# Designing a minibinder against HpaR

The starting design is an 87-residue helical minibinder set against HpaR, the homoprotocatechuate degradation operon regulator from Actinomycetes. All structures and outcomes here are model predictions, untested by experiment.

Target: MPVSTETAQNLIKELYLIGRAIRGALAHPDEGALLPGAIGVLSTLETKGSCRQGDLAVSICISPSALSRHVTDLVAAGYVSRTADPSDGRATLIEVTDAGRALLERIRVSRAEGLQSVLSDWSEEEAERACTAVRKLRNSLADNAHRSVAGERKPVSNESQGTDV

Starting binder: SRDDYVIDEFEEIVNNFVFAVKFVGEPEYIQEEKDDAIDTVEKNKVDNPDVLDEMIEILKDKFEEAGATDNKYYKKLLKFLKERRNR

The predicted pose of the binder on its target:
């Protein structure tokens, strides 16, 4: 049977409510004294690799001034380094340091432990089924974005903001 | 700094606010996001004009990008921030 309108509406509402719940339940203030936005920048830079700061701003969809503030904090903390771009000596590359990678690993483990506590009365099988269902939904949404005709570029603004952390 | 934490919290609320307007549409949830944003400003006693200007910019940019600037809860939050900024 096709997905009913009611079920589709409930799925959208549950996604919204999950986002709110995660904001409250998995917040952890001891993330290396870094702001959540700075951790997001660090995580994205780790995935992208060494790049110019302006390229990272486009990738993250935040203002250059906001990115500059976070990069400054990350460099001061020793989690990001700046070097001259060999192809253009006036340009600067940024990249994650070994300390930054270690911090991200500690954060990933700490967040996983927090979720394990939230799910303490779940079975492993229940958690695996939830992960499978969410992955299938994510894949379906990504496939639709590729098939979209022009003009429908912004289907869900929350996906880029909540899922990378 | 404390102000940076408040700005990040505010931006997260605005992201949820935009989602509620665009994809959920139920006034109860939309009003709750507006109220959470106001609570964040009041609980943290945000009075620095520069911080409030940044919050206003975040709010306007996200709602403009979403094409949702005619929403009455957005307008109420924007009015609240502007009035507080000018106190």
């Amino acid at each position: 049977m096709p997905v009913s309108t009611e079920t589709a509406q409930n799925l959208i509402k549950e996604l919204y409510l999950i986002g709110r719940a995660i904001r409250g339940a998995l917040a952890h203030p001891d993330e290396g004294a870094l702001l959540p936005g700075a951790i997001g920048v660090l995580s994205t830079l780790e995935t992208k690799g060494s790049c110019r700061q302006g390229d990272l701003a486009v990738s993250i969809c935040i203002s250059p001034s906001a990115l500059s503030r976070h990069v400054t904090d990350l460099v001061a903390a020793g989690y990001v380094s700046r070097t001259a771009d060999p192809s253009d000596g006036r340009a600067t590359l940024i990249e994650v340091t070994d300390a930054g990678r270690a911090l991200l690993e500690r954060i990933r483990v700490s967040r996983a432990e927090g979720l394990q506590s939230v799910l303490s009365d779940w079975s492993e099988e229940e958690a695996e089924r939830a992960c499978t269902a969410v992955r299938k939904l994510r894949n379906s949404l990504a496939d639709n974005a590729h098939r979209s005709v022009a003009g429908e570029r912004k289907p869900v603004s929350n996906e880029s903001q909540g899922t990378d952390v | 700094s404390r102000d940076d934490y408040v700005i990040d919290e505010f931006e997260e609320i605005v992201n949820n606010f935009v989602f509620a307007v665009k994809f959920v549409g139920e006034p109860e949830y939309i009003q709750e996001e507006k109220d959470d944003a106001i609570d964040t400003v009041e609980k943290n006693k945000v009075d620095n004009p520069d911080v409030l200007d940044e919050m206003i910019e975040i709010l306007k940019d996200k709602f403009e990008e979403a094409g949702a600037t005619d929403n009455k809860y957005y307008k109420k939050l924007l009015k609240f921030l502007k009035e507080r900024r000018n106190r």

Binder helix 1 runs along the target, with Y5 against target L35 and P36 at one end, and F19, A20 and V24 against target Y16 at the other. From helix 2, binder Y29 and E33 also meet Y16, while E32, E33 and D36 pair with a patch formed by target R20 and R23. Binder E26 pairs with target K13, and E54, in helix 3, with target R69.

Each trial makes replacements in the binder and is compared with the reference, the best design so far.

## Along helix 1

Trial 1. What do E9R, E12M and E57K do to the starting design?

Result: Predicted affinity is higher, and this becomes the reference. E9 had no lasting contact, whereas R9 hydrogen-bonds to the backbone of target R23 and rests against A27, despite the like charge nearby. E12 only grazed R23, but M12 lies against it, plausibly because methionine suits the nonpolar stem of an arginine. Position 57 stays out of contact.

The binder also shifts, gaining hydrogen bonds from its Y5 to the target's A27 backbone and from its N16 to R23. The credit cannot be divided among the replacements.

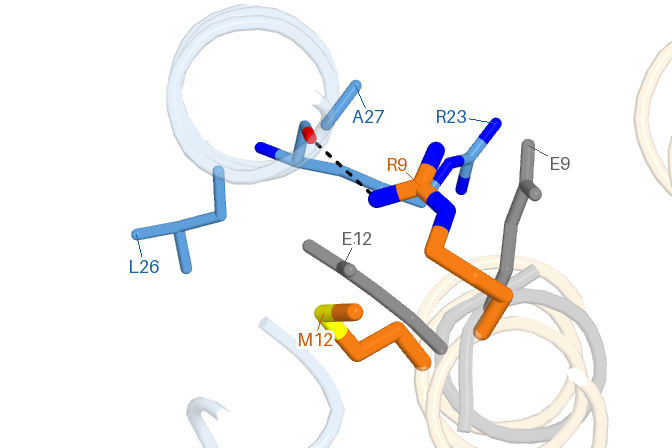
E9R and E12M beside target R23, L26 and A27, with old side chains gray, new ones orange and target residues blue. Throughout, dashed lines are the polar contacts of just the one model drawn; some don't hold up in repeat predictions, and the text doesn't count them.

Trial 2. How does the binder fare with N16Q, F19L and E54D?

Result: The set is predicted to weaken binding and is dropped. The pose moves, and the longer Q16 trades a hydrogen bond to target R23 for one to the Y16 backbone, while touching G19 and R23. L19 hardly reaches target Y16, where the phenylalanine ring sat. D54 loses the hydrogen bonds that E54 makes to target S63 and S65 in the reference. Lost reach at 19 and 54 may outweigh the new contacts.

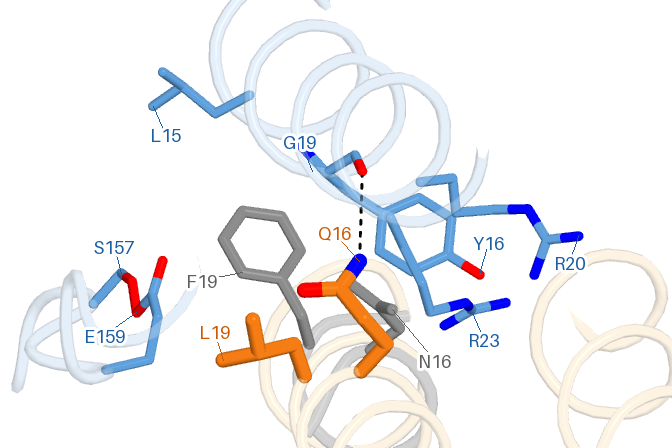
N16Q and F19L near target Y16, G19, R20 and R23.

Trial 3. What follows from Y5F, I13T and E54H?

Result: By the model, this variant is less likely to bind, so the reference stays. Lacking the tyrosine hydroxyl, F5 cannot bond to the target's A27 backbone, and it moves from L35 to P29. T13 still touches target R23, but H54 loses the serine contacts. In the shifted pose, binder N16 releases R23 and R9 leaves A27. The lost hydrogen bonds are a likely cost.

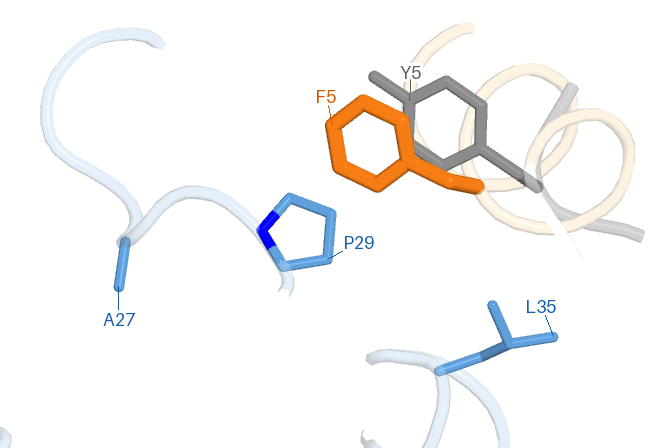
Y5F among target A27, P29 and L35.

## Helix 2 and the arginine patch

Trial 4. What is the effect of R9Y with E33Y?

Result: The pair is predicted to be strongly deleterious and is discarded. No reliable pose emerges, so only the old contacts can guide us. Binder E33 hydrogen-bonds to target Y16 and forms salt bridges with R20 and R23, while R9 holds the R23 backbone. A bulky, neutral tyrosine cannot supply E33's charge, though either replacement could be responsible.

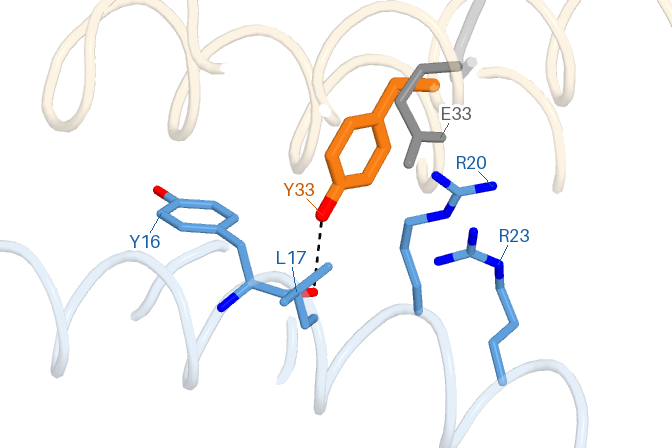
E33Y beside target Y16, L17, R20 and R23.

Trial 5. How do N15Y and D36Q compare with the reference?

Result: Predicted affinity is lower, and neither is kept. Y15 gains contact where N15 had none, leaning on target C61 and bonding to its backbone. However, neutral Q36 offers only a hydrogen bond to target R23, where D36 formed salt bridges with R20 and R23. The binder shifts, and its N16 loses the bond to R23. Charge pairing may matter more than the added ring.

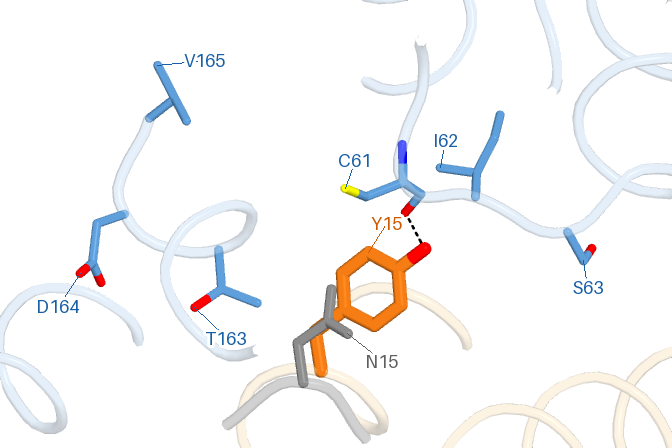
N15Y near target C61, I62 and S63.

Trial 6. What happens with A20V and D36E?

Result: These replacements are expected to help, and both enter the reference. V20 rests on target Y16 as alanine did, with more nonpolar surface to offer. E36 keeps the salt bridges to target R20 and R23 on a longer side chain. Binder I7, D8 and N16 also settle against target R69, L35 and R23, respectively. Preserving the chemistry while adding a little size seems to improve the fit.

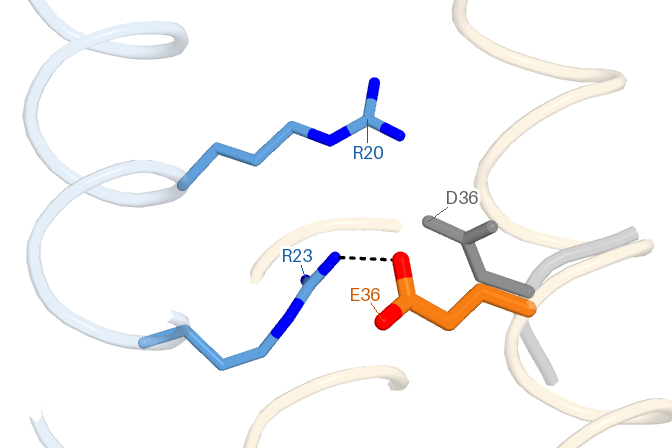
D36E with target R20 and R23.

Trial 7. What comes of P27E, A37G and E65A?

Result: The variant is far less likely to bind, by the model, and is set aside. It has no dependable pose. None of these binder positions has a steady target contact in the reference, so contacts do not explain the outcome. Glycine within helix 2, or the loss of proline at its start, might unsettle the helix that presents the acids.

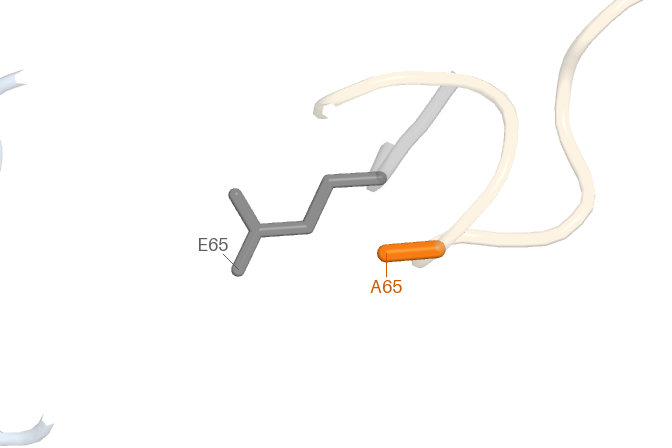
E65A, with the variant laid onto the earlier design's pose and no target residue near enough to draw.

Trial 8. What about V20A together with K34L?

Result: The combination is expected to hurt, leaving the reference unchanged. A20 still touches target Y16, and position 34 is out of contact before and after. Valine may cover the ring better, but the contacts do not settle this, and K34L could contribute.

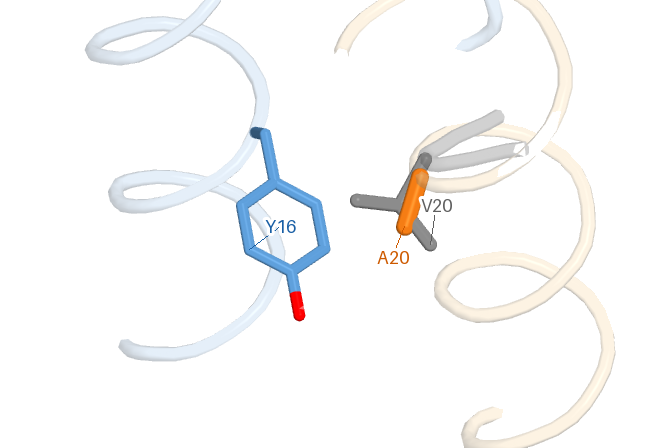
V20A against target Y16.

## Around target L35, I62 and R69

Trial 9. What do I7W, F19W and E54F do?

Result: They are predicted to weaken binding greatly and are not kept. The model cannot place this binder with confidence. In the reference, I7 lies against target R69, F19 against I12 and Y16, and E54 bonds to S65 and pairs with R69. The larger rings may crowd these sites, and phenylalanine cannot reproduce glutamate's polar contacts.

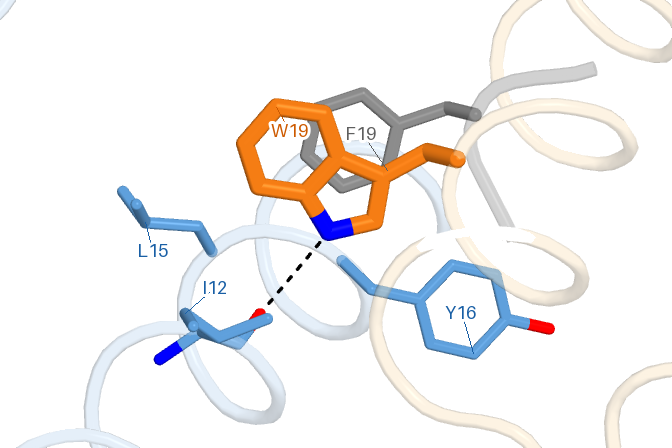
F19W beside target I12, L15 and Y16.

Trial 10. How does the design respond to R9V, E36A and E54D?

Result: Predicted affinity is much lower, so the reference stands. Each shorter side chain falls out of contact: V9 with target R23 and A27, A36 with R20 and R23, and D54 with S65 and R69. Binder N16 also leaves R23, and E33 loses its salt bridge to R20. A new hydrogen bond from binder D8 to target H70 apparently cannot compensate. D54 keeps its charge yet loses its partners, as in trial 2, suggesting that length matters there.

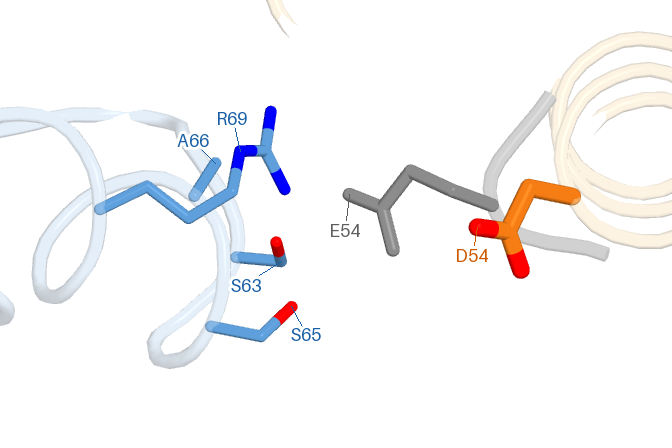
E54D near target S63, S65, A66 and R69.

Trial 11. What is the outcome of D4Q, D8N and E33T?

Result: The model predicts a strongly deleterious effect, with no trustworthy pose, and the set is dropped. Every replacement removes a negative charge. In the reference, D4 pairs with target R69, though close to the acidic D73. D8 touches target L35 and bonds to the G37 backbone, and E33 ties together Y16, R20 and R23. As in trial 4, losing E33 is a plausible cause, but it is not isolated.

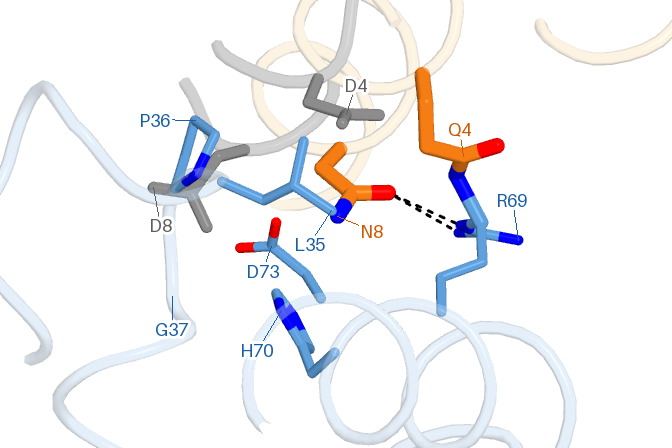
D8N and D4Q near target L35, G37, R69 and D73.

Trial 12. What results from D8N, E11D and F19L?

Result: This set is expected to hurt considerably and is also discarded. Its pose is too uncertain to read. Binder E11 lies against target I62 in the reference, and F19 against I12 and Y16, so smaller residues may leave gaps. Asparagine may also be a poorer partner than aspartate for the backbone NH of target G37.

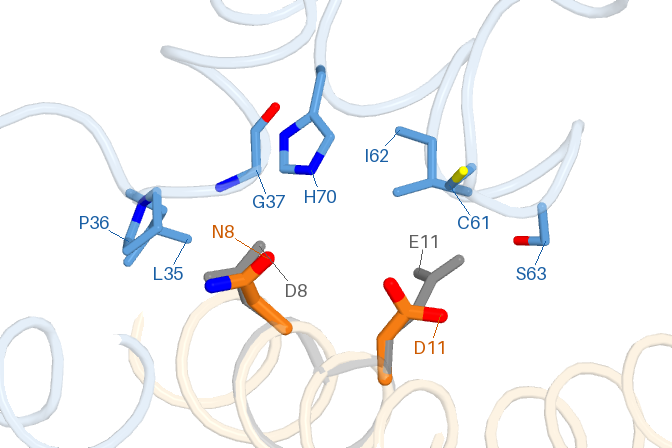
D8N and E11D near target L35, G37, I62 and S63, with the variant laid onto the earlier design's pose.

Trial 13. How do I7Q, E65A and D70S fare?

Result: They are predicted to strengthen binding and are all carried forward. Where I7 merely rested on target R69, the amide of Q7 hydrogen-bonds to it, a natural match for arginine's polar tip. Binder N15 gains a bond to the target's C61 backbone. Binder positions 65 and 70 remain out of contact, so I7Q is the most visible explanation, though not a proven one. E65A is tolerated here, which points toward P27E or A37G in trial 7.

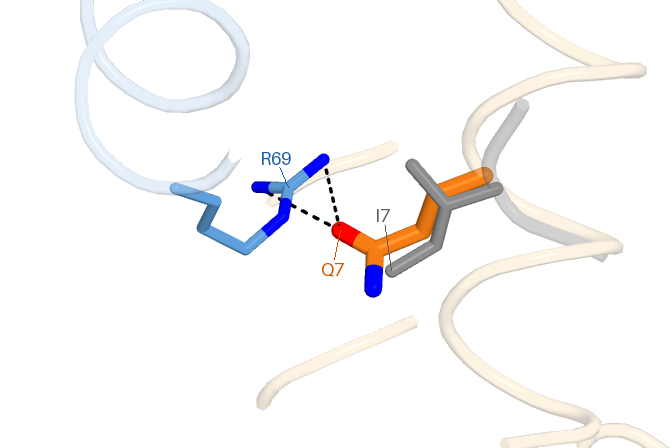
I7Q with target R69.

## The middle and ends of helix 1

Trial 14. What is the effect of I13Y with V20W?

Result: By the model, binding becomes far less likely, and the reference holds. W20 reaches target L15 as well as Y16, but Y13 loses isoleucine's contact with R23. Binder Y5, D8 and F23 gain contacts with target P36, H70 and I12, respectively, while Q7 loses its bond to R69 and R9 its bond to the R23 backbone. The bulky rings may pull helix 1 away from its polar partners.

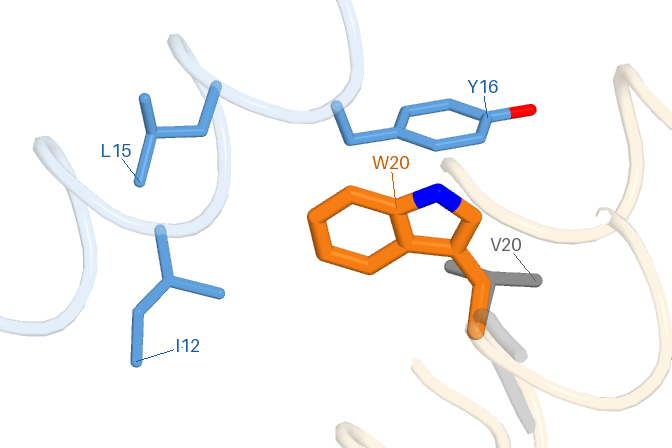
V20W near target I12, L15 and Y16, with the old binder laid onto the new pose.

Trial 15. What happens with D4W, Y5E and E11D?

Result: Predicted affinity falls sharply, and none is kept. W4 lies against target R69 and removes the like charge near D73. E5 still touches target L35 but loses tyrosine's contact with P29 and its bond to the A27 backbone. D11 only brushes target I62 and lacks E11's bond to the S63 backbone. Binder M12 also leaves target P36, while N15 and N16 lose their hydrogen bonds, suggesting a general loosening of helix 1.

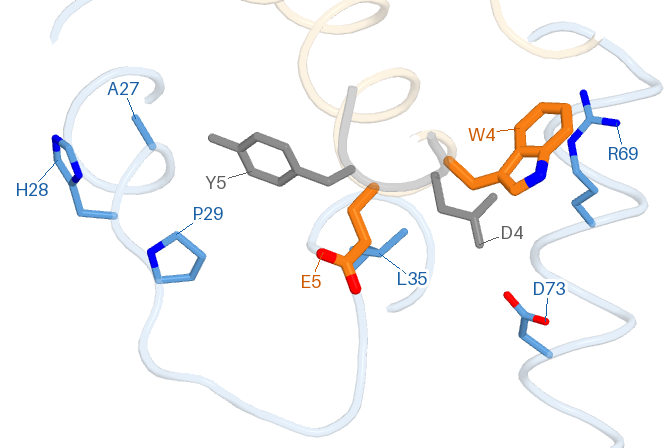
Y5E and D4W near target A27, P29, L35, R69 and D73.

## The whole interface

The best design is that of trial 13, carrying I7Q, E9R, E12M, A20V, D36E, E57K, E65A and D70S. It is predicted to bind far better than the start, with a confidently modelled interface.

Final binder: SRDDYVQDRFEMIVNNFVFVVKFVGEPEYIQEEKDEAIDTVEKNKVDNPDVLDEMIKILKDKFEAAGATSNKYYKKLLKFLKERRNR

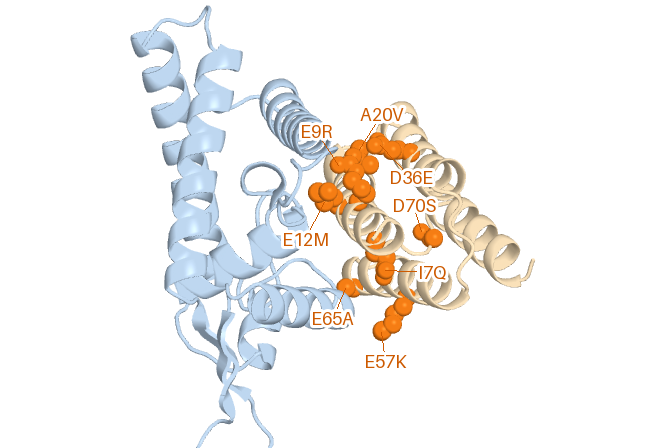
The final complex, with the target pale blue, the binder pale orange and side chains that differ from the start as orange spheres.

## What this target wants

Because replacements came in groups, each preference is an inference. The predictions favor acids at binder positions 32, 33 and 36, facing target R20 and R23, with M12, I13 and N16 alongside R23 and R9 reaching its backbone. Around target Y16, they favor aromatic F19 and Y29 with compact, nonpolar V20 and V24, and binder E26 nearby to pair with target K13.

Elsewhere, the predictions favor well-placed hydrogen bonds: binder Y5 to the target's A27 backbone, D8 to the G37 backbone, Q7 to R69, and the long glutamates E11 and E54 to the region around S63.

They disfavor neutralizing the acids at the arginine patch, shortening the side chains at 9, 11, 19 or 54, and adding large rings at 7, 13, 19 or 20. They also advise caution with helix 2, even at positions that do not touch the target.